# Minibinder substitutions against a Mytilus coruscus STAND NTPase domain

The target was the Novel STAND NTPase 3 domain-containing protein from Mytilus coruscus.

Target sequence: MRQKLNDASHRPMDETILKKYQIALLEQSLHEKHIEEKLDDLQQQLIVQDEKLHCRMDTIDEKVNEVAQTEARLLEHSRDDTYVITEDVKMCCKILEKYKILVMFAKAGGGKSKTSLQIAMIYQEKMYTPMLFVNDEITTNRDLINFDDKNIVIVEDLFA

Starting binder sequence: GDVDVYYNDDDGDDFVVVSDDDDDDVAVVDDDDDDGGDYFVYAYHFKSDSGVSLRIILRILKKVKKILKSFPNPLPSNVIVILKFDYNDDDQ

This is the structural model for those sequences.
């Protein structure tokens, strides 16, 4: 029987070979964990980008609302067939040719509310974008103004 | 006729108020020692039977300075700003 020679050649698997196989399986498992971690990182990056997009969309919505409110007030004023351009409007426009910042003040009930709207319409015809703010809203809504564009910014009720 | 009024508050802000002979117009120069730029502001007073107290003018100027901090300094030449104040006798 040739089994003694074959038996010597059929030794149990070498401990070194078995250990190499076990190391290879561990390395594959670590590689798979690494891939899973990269996928989790990509998912987190997508979540962060989605949040940034939502913030940008909220800013756009606020700007759209501001533009709509401004246009509504200008439209209402333009429909007032009883309004006549006053000397105050003409004087303010002359001042604005030289100075870019105009402070308008009067006693309450002095009838100046239509003057600022008329000035805004005049400058809208000159391709300025009018924006109307009330009180201290401008300090929290500065981001709604694109300073690269031609703008006429009107802030009302500053003592309210 | 021009009248200059100097004002310095506790924050170190200086204001120069220029008033002509006509009560309808006041030119204001905002002088801020902490930066290299001043805002030149023209104040237009809608006509009233009574004058405007210095206290109201100084309140207006202090508020103007606060609001102008929301704008670039210097203000771009393509931007116009109108600040509108309504006051009453109780504010004096």
């Amino acid at each position: 029987m040739r089994q003694k020679l074959n038996d010597a050649s059929h030794r149990p698997m070498d401990e070194t070979i078995l250990k190499k196989y076990q190391i290879a399986l561990l390395e594959q498992s670590l590689h798979e964990k690494h891939i899973e971690e990269k996928l989790d990182d990509l998912q987190q990056q997508l979540i962060v980008q989605d949040e940034k997009l939502h913030c940008r969309m909220d800013t756009i919505d606020e700007k759209v609302n501001e533009v709509a409110q401004t246009e509504a007030r200008l439209l209402e004023h333009s429909r007032d067939d009883t309004y006549v351009i006053t000397e105050d409007v003409k004087m303010c426009c002359k001042i604005l040719e030289k100075y870019k910042i105009l402070v308008m003040f009067a006693k309450a009930g002095g009838g100046k509310s239509k003057t600022s709207l008329q000035i805004a319409m005049i400058y809208q015809e000159k391709m300025y974008t009018p924006m109307l703010f009330v009180n201290d809203e401008i300090t929290t809504n500065r981001d709604l103004i694109n300073f690269d564009d031609k703008n006429i910014v009107i802030v009302e009720d500053l003592f309210a | 006729g021009d009248v200059d009024v100097y004002y310095n508050d506790d924050d170190g802000d200086d204001f120069v108020v220029v008033s002509d002979d006509d009560d309808d117009d006041v030119a204001v120069v905002d002088d801020d020692d902490d930066d290299g730029g001043d805002y030149f502001v023209y104040a237009y007073h809608f006509k009233s039977d009574s004058g405007v107290s210095l206290r109201i003018i100084l309140r207006i100027l202090k508020k103007v300075k606060k609001i102008l901090k929301s704008f670039p300094n210097p203000l771009p030449s393509n931007v116009i700003v109108i600040l509108k104040f309504d006051y009453n006798d109780d504010d004096q």

All structures and binding outcomes here were computed, and none was measured.

## Variant 1

K63E + F71H ranked about level with the starting design. Binder Lys63 had formed a salt bridge with target Asp136, which glutamate could not replace. His71 lay against target Arg142, leaving the hydrophobic patch of Ile138, Phe147 and Val153 that phenylalanine had covered. New hydrogen bonds to target Thr139 and Arg142 may have compensated. Neither substitution was kept.

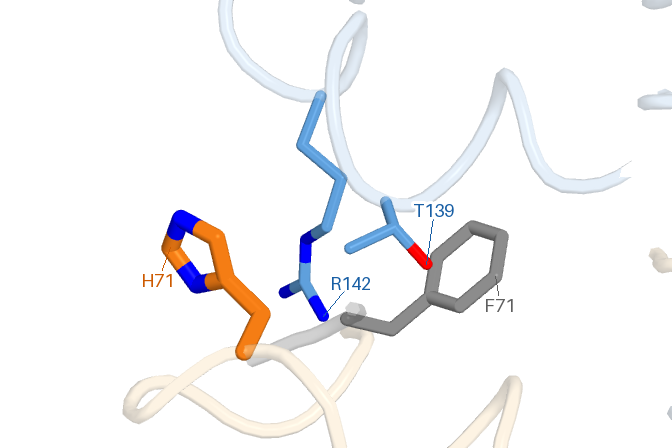
F71H near target Thr139 and Arg142, with the old side chain gray, the new one orange and the target blue. Dashes in these pictures mark polar contacts in a single prediction; the text follows the consensus of the predictions, so the two can differ.

## Variant 2

V41L + I80Y left computed binding essentially unchanged and was dropped. Binder Leu41 still touched target Ile101 but lost Val103. Tyr80 retained isoleucine's contacts with target Leu96, Tyr123, Tyr128 and Ile152 and added hydrogen bonds to Glu97 and Lys100, so this site appeared to have room for a ring.

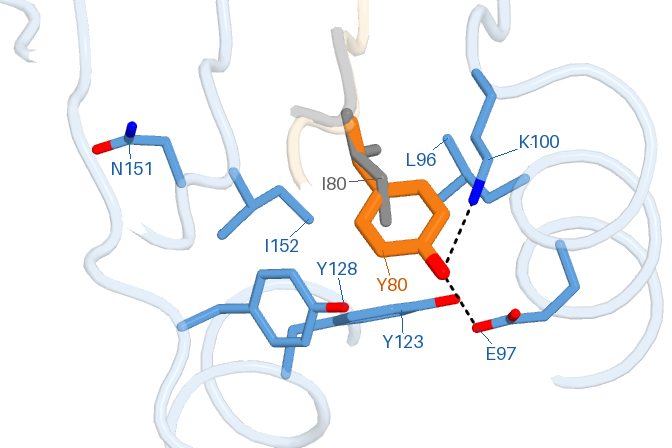
I80Y among target Leu96, Glu97, Lys100, Tyr123 and Tyr128.

## Variant 3

F40V + I56L + S70A came out ahead in the prediction and became the current lead. Binder Val40 settled against target Tyr99, and helix residue Leu56 against Phe159, where their predecessors had only grazed the target. Ala70 kept the backbone hydrogen bond to target Arg142 and added contact with Ile138. Closer nonpolar packing plausibly helped, though no single substitution could be credited.

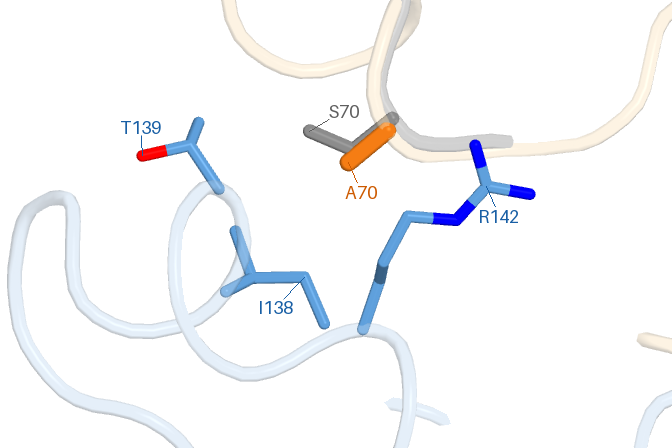
S70A beside target Ile138, Thr139 and Arg142.

## Variant 4

H45Y + F46K was a poorer predicted binder than the current lead. Binder Tyr45 rested on target Phe105, as histidine had. The loop residue Phe46 had nestled among target Asp88, Met104, Ala106, Lys112 and Thr115, with a backbone hydrogen bond to Phe105, whereas lysine merely brushed Asp88. Vacating that pocket was the likelier cost.

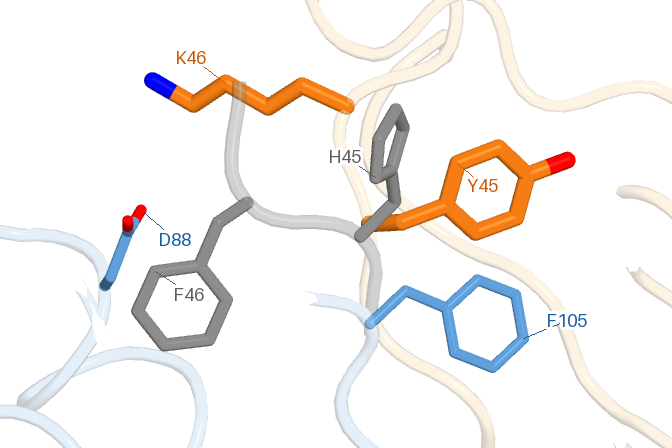
H45Y + F46K near target Asp88 and Phe105.

## Variant 5

With Y44W + L56P + F71N, computed binding fell sharply. Binder Trp44 preserved the strand pairing but lost tyrosine's hydrogen bond to target Asp88 and its contact with Ile95. Pro56, a poor fit for a helix, no longer reached target Phe159, and polar Asn71 left the hydrophobic patch around Phe147. Any of these could have contributed.

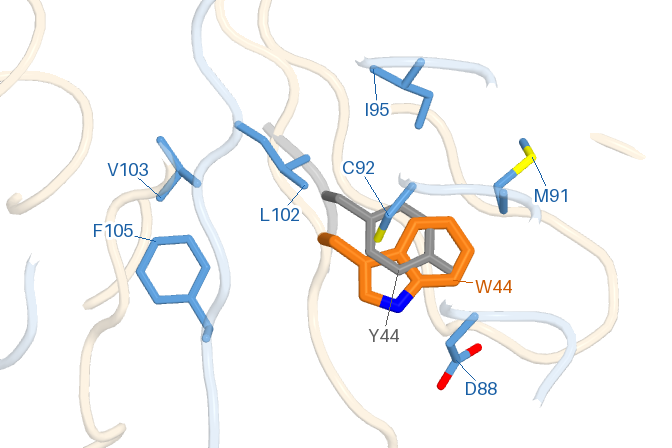
Y44W beside target Asp88, Met91, Cys92 and Ile95.

## Variant 6

A43L + D86E ranked higher and took over as the current lead. In the binder's strand, Leu43 packed against target Val103, which alanine had scarcely reached, and helix residue Ile57 gained contact with target Phe105. Glu86 stayed near target Ala108 and the like-charged Asp157 but lost aspartate's salt bridge to Lys112. The added hydrophobic packing seemed the more plausible benefit.

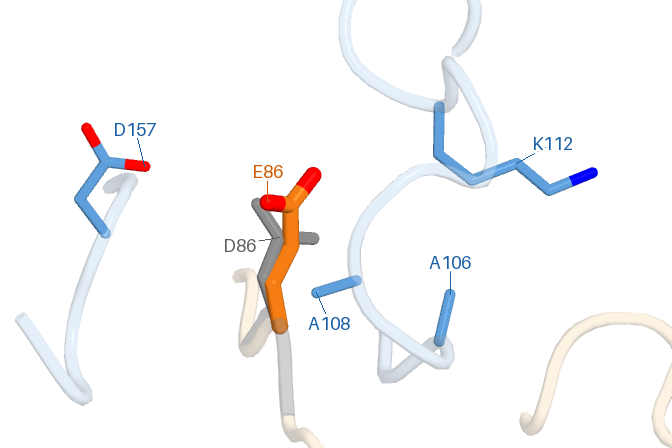
D86E near target Ala108, Lys112 and Asp157.

## Variant 7

D4V + S77K + I80L tied roughly with the current lead and was not kept. Binder position 4 had no stable target contact before or after, and position 77 still only skimmed target Lys100. Leu80 occupied isoleucine's hydrophobic site and also reached that lysine.

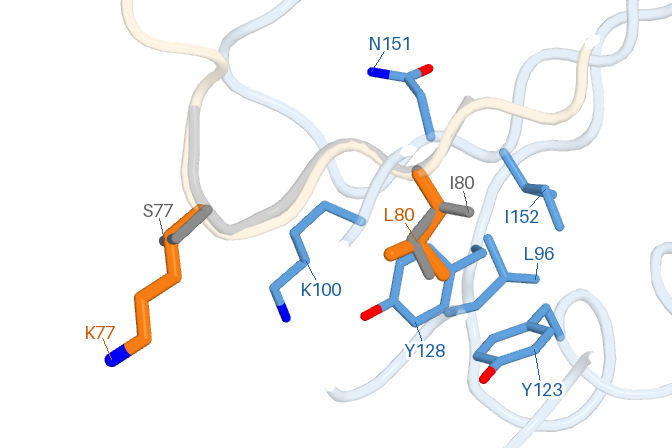
S77K + I80L near target Leu96, Lys100, Tyr123 and Tyr128.

## Variant 8

G51S + K84I came out far behind in the prediction. Binder position 51 stayed clear of the target. Lys84 had lain along target Met104 and Glu156, hydrogen-bonding to Ser116 and the Lys112 backbone. In a changed pose, Ile84 sat among target Leu96, Tyr123 and Ile152, the site formerly held by binder Ile80. This suggested that the strand had slipped out of register.

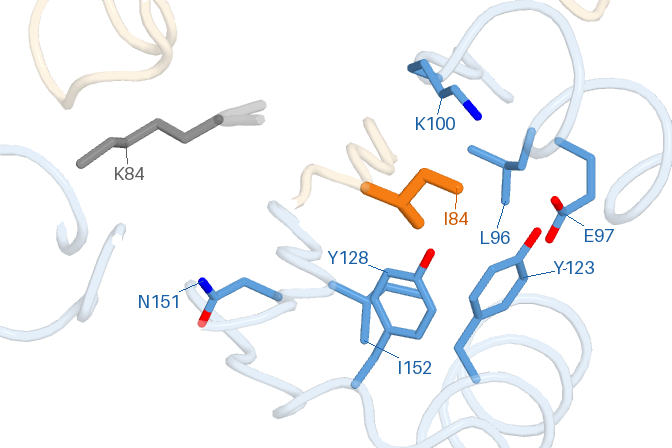
K84I with target Leu96, Lys100, Tyr123 and Ile152.

## Variant 9

I80L + V81I + E86D made little difference to computed binding, and the current lead stood. Binder Leu80 and Ile81 preserved the backbone pairing on both sides of their strand, and Ile81 covered target Ile101 as valine had. Asp86, like glutamate, sat by target Ala108 and Asp157.

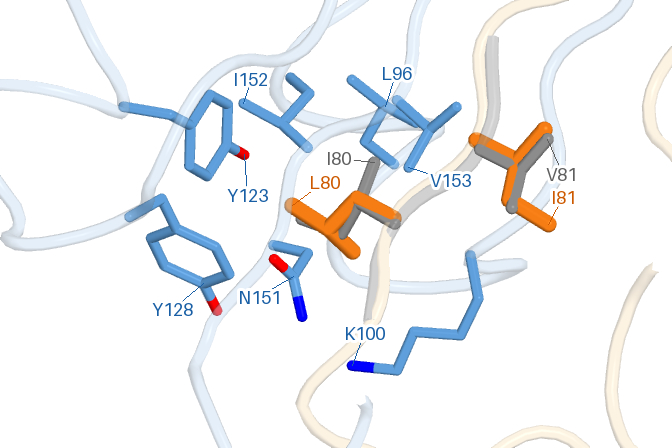
I80L + V81I near target Leu96, Lys100, Ile152 and Val153.

## Variant 10

V41T + L56F + I82Y was a much poorer predicted binder. The binder's more polar Thr41 lost target Ile101, while Phe56 stayed on Phe159. Tyr82 kept most of isoleucine's contacts but lost target Ile152, and binder Tyr42 lost its backbone bond to target Ile101. A bulky ring may have strained the shared sheet, but its effect was not isolated.

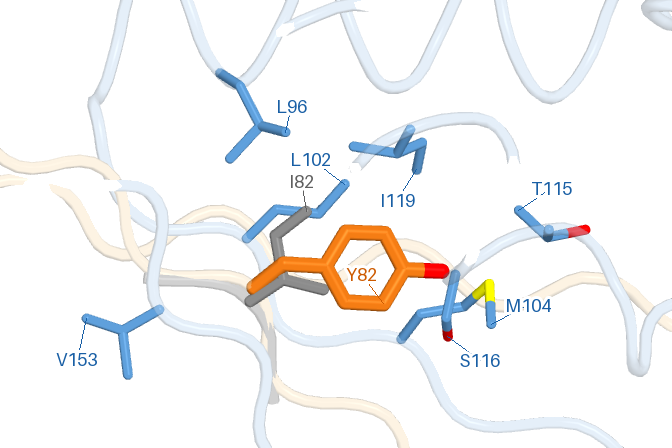
I82Y among target Leu102, Met104 and Ile119.

## Variant 11

I80L + V81I ranked alongside the current lead without replacing it. Both binder side chains remained aliphatic and kept their target partners, while neighboring Ile82 traded target Ile152 for Leu96, apparently an even exchange.

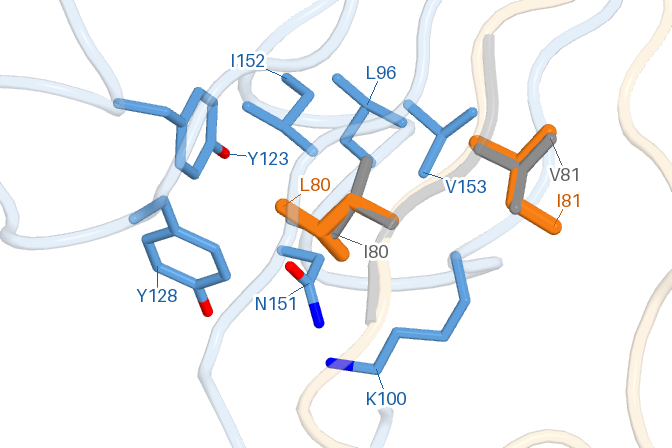
I80L + V81I beside target Tyr123, Tyr128, Ile152 and Val153.

## Variant 12

V81I + E86D produced no clear change in the prediction and was set aside. Binder Ile81 reproduced valine's contacts, and Asp86 regained the salt bridge to target Lys112. Since restoring aspartate cost nothing evident, Leu43 probably explained the gain in variant 6.

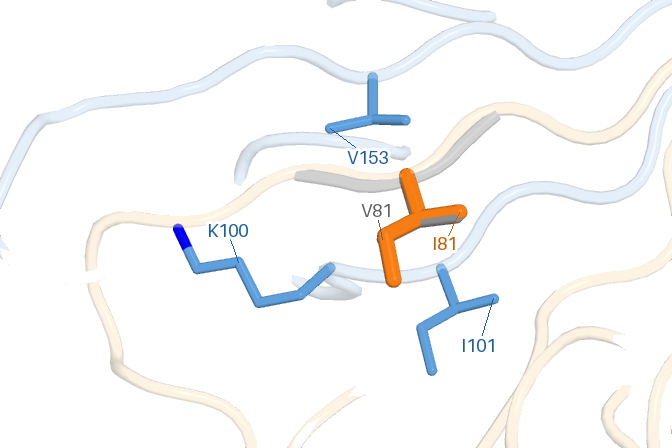
V81I near target Lys100, Ile101 and Val153.

## Variant 13

D14N + K84M + E86D ranked far lower. Binder position 14 remained outside the interface. The pose changed: Met84 left lysine's polar partners for target Leu96, Glu97, Tyr123 and Tyr128, and Asp86 hydrogen-bonded to Tyr128. As in variant 8, a nonpolar residue 84 seemed drawn to residue 80's site.

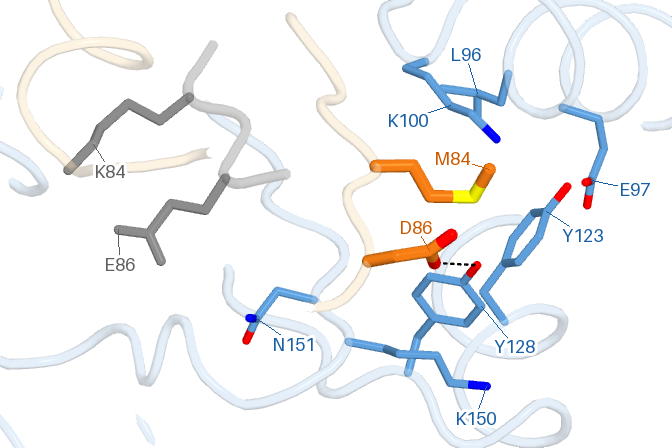
K84M + E86D near target Leu96, Glu97, Tyr123 and Tyr128.

## Variant 14

For S77K + I80L, computed binding held about steady, and the current lead stayed. Binder Lys77 made no more of target Lys100 than serine had, and Leu80 again took over isoleucine's contacts, echoing variant 7.

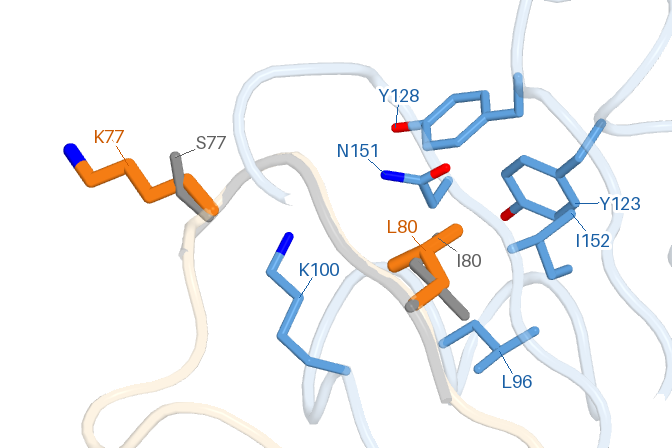
S77K + I80L beside target Leu96, Lys100 and Ile152.

## Variant 15

V81I + K84I + E86D finished about even in the prediction and was not adopted. Binder Ile81 behaved like valine. Ile84 lost lysine's side-chain hydrogen bonding but stayed in register, paired with target Val155 and touching Lys112 and Glu156. Asp86 formed a salt bridge with target Lys112. Lysine at position 84 was therefore not indispensable.

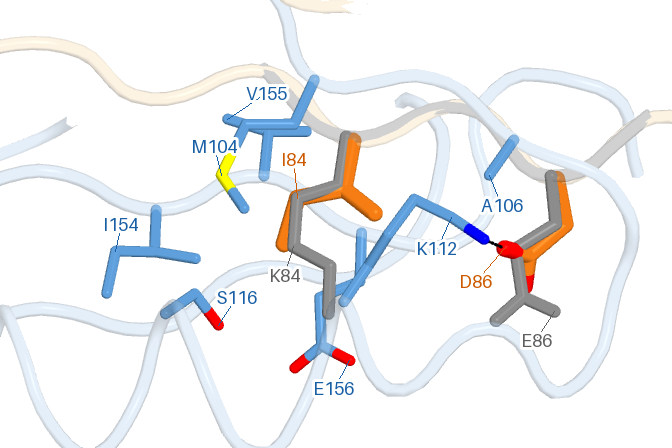
K84I + E86D near target Lys112, Val155 and Glu156.

## Variant 16

L75V + L83Y + F85L ranked much the same as the current lead, which was retained. Binder Val75 largely withdrew from target Ile101, and Leu85 kept Phe105 but lost Val103, Leu158 and Phe159. Tyr83 reached target Val103 and hydrogen-bonded to Asp157, perhaps offsetting those losses. Backbone pairing at both strand positions survived.

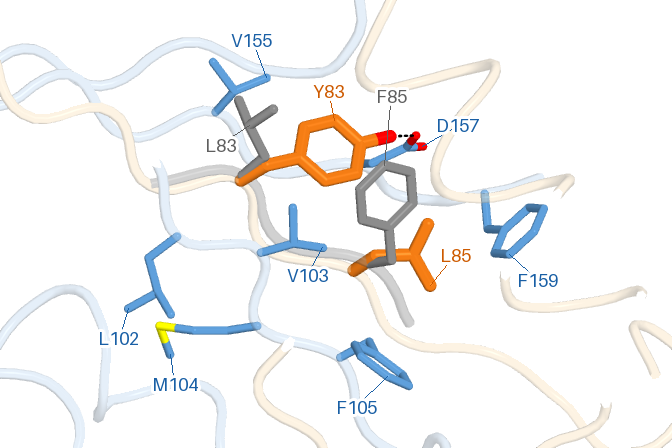
L83Y + F85L near target Val103, Phe105, Asp157 and Phe159.

## Variant 17

V81I + K84I sent computed binding steeply down. The pose shifted, putting binder Ile84 by target Leu96 and Tyr123 and pairing Ile81 with Val155 instead of Lys100 and Leu102. Only the absence of E86D distinguished this from variant 15, so Asp86 may have held the register there through its salt bridge, although it had not rescued Met84 in variant 13.

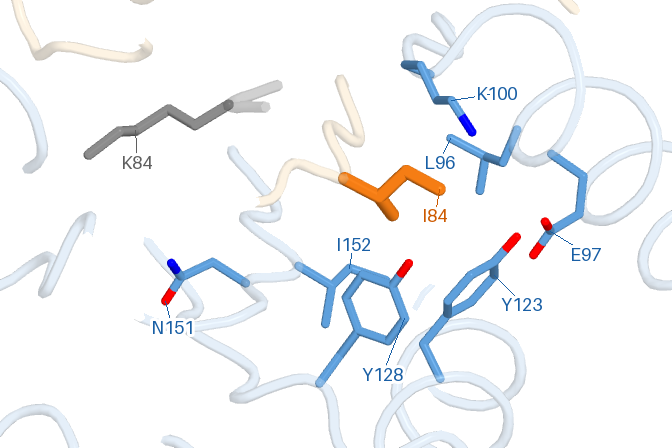
K84I among target Leu96, Lys100, Tyr123 and Ile152.

## Variant 18

F46W + F71M + K84M fell well behind in the prediction. In an altered pose, binder Trp46 was out of phenylalanine's pocket, Met71 had moved from the target's Phe147 patch to Phe105, and Met84 again lay by target Leu96 and Tyr123. The resemblance to variant 13 implicated K84M, without clearing the other substitutions.

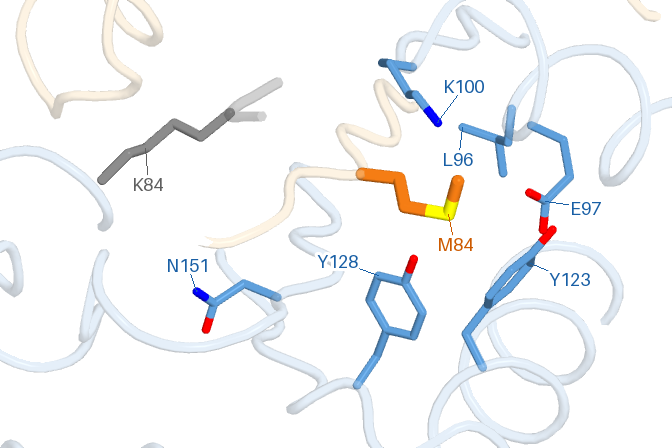
K84M beside target Leu96, Glu97, Tyr123 and Tyr128.

## Final design and what the target favors

The best design was variant 6, carrying F40V + A43L + I56L + S70A + D86E. It ranked above the starting design and had a confidently predicted interface.

Final binder sequence: GDVDVYYNDDDGDDFVVVSDDDDDDVAVVDDDDDDGGDYVVYLYHFKSDSGVSLRLILRILKKVKKILKAFPNPLPSNVIVILKFEYNDDDQ

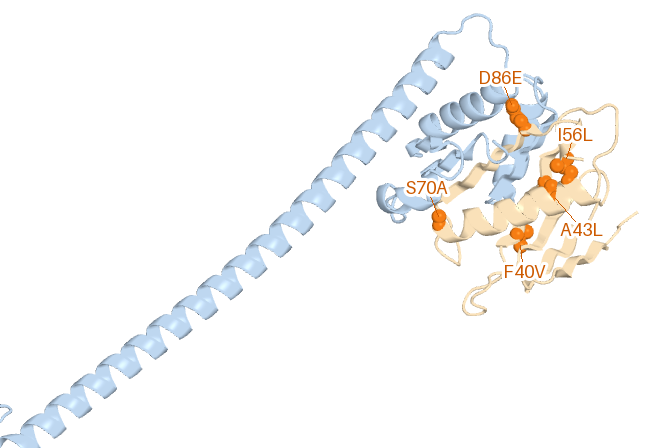
The final complex, with the target pale blue, the binder pale orange and the substituted side chains as orange spheres.

The predictions favored a binder that completed the target's sheet. Binder residues 80–87 ran between the target strands containing Leu102 and Val153, while Tyr42, Tyr44 and Phe46 paired along the far side of the Leu102 strand.

Nonpolar side chains suited binder positions 40, 43, 56 and 70, facing target Tyr99, Val103, Phe159 and Ile138, respectively. The best design also retained Tyr44 against target Asp88, Phe46 in its pocket and Ile82 against target Met104. Position 80 accepted isoleucine, leucine or tyrosine, position 81 valine or isoleucine, and position 86 either acidic residue.

Lysine was the safest choice at binder position 84, since nonpolar replacements usually came with a shifted pose and much weaker predicted binding. Lysine at 46, proline at 56 and tyrosine at 82 also looked worth avoiding, though each was tested only alongside other substitutions.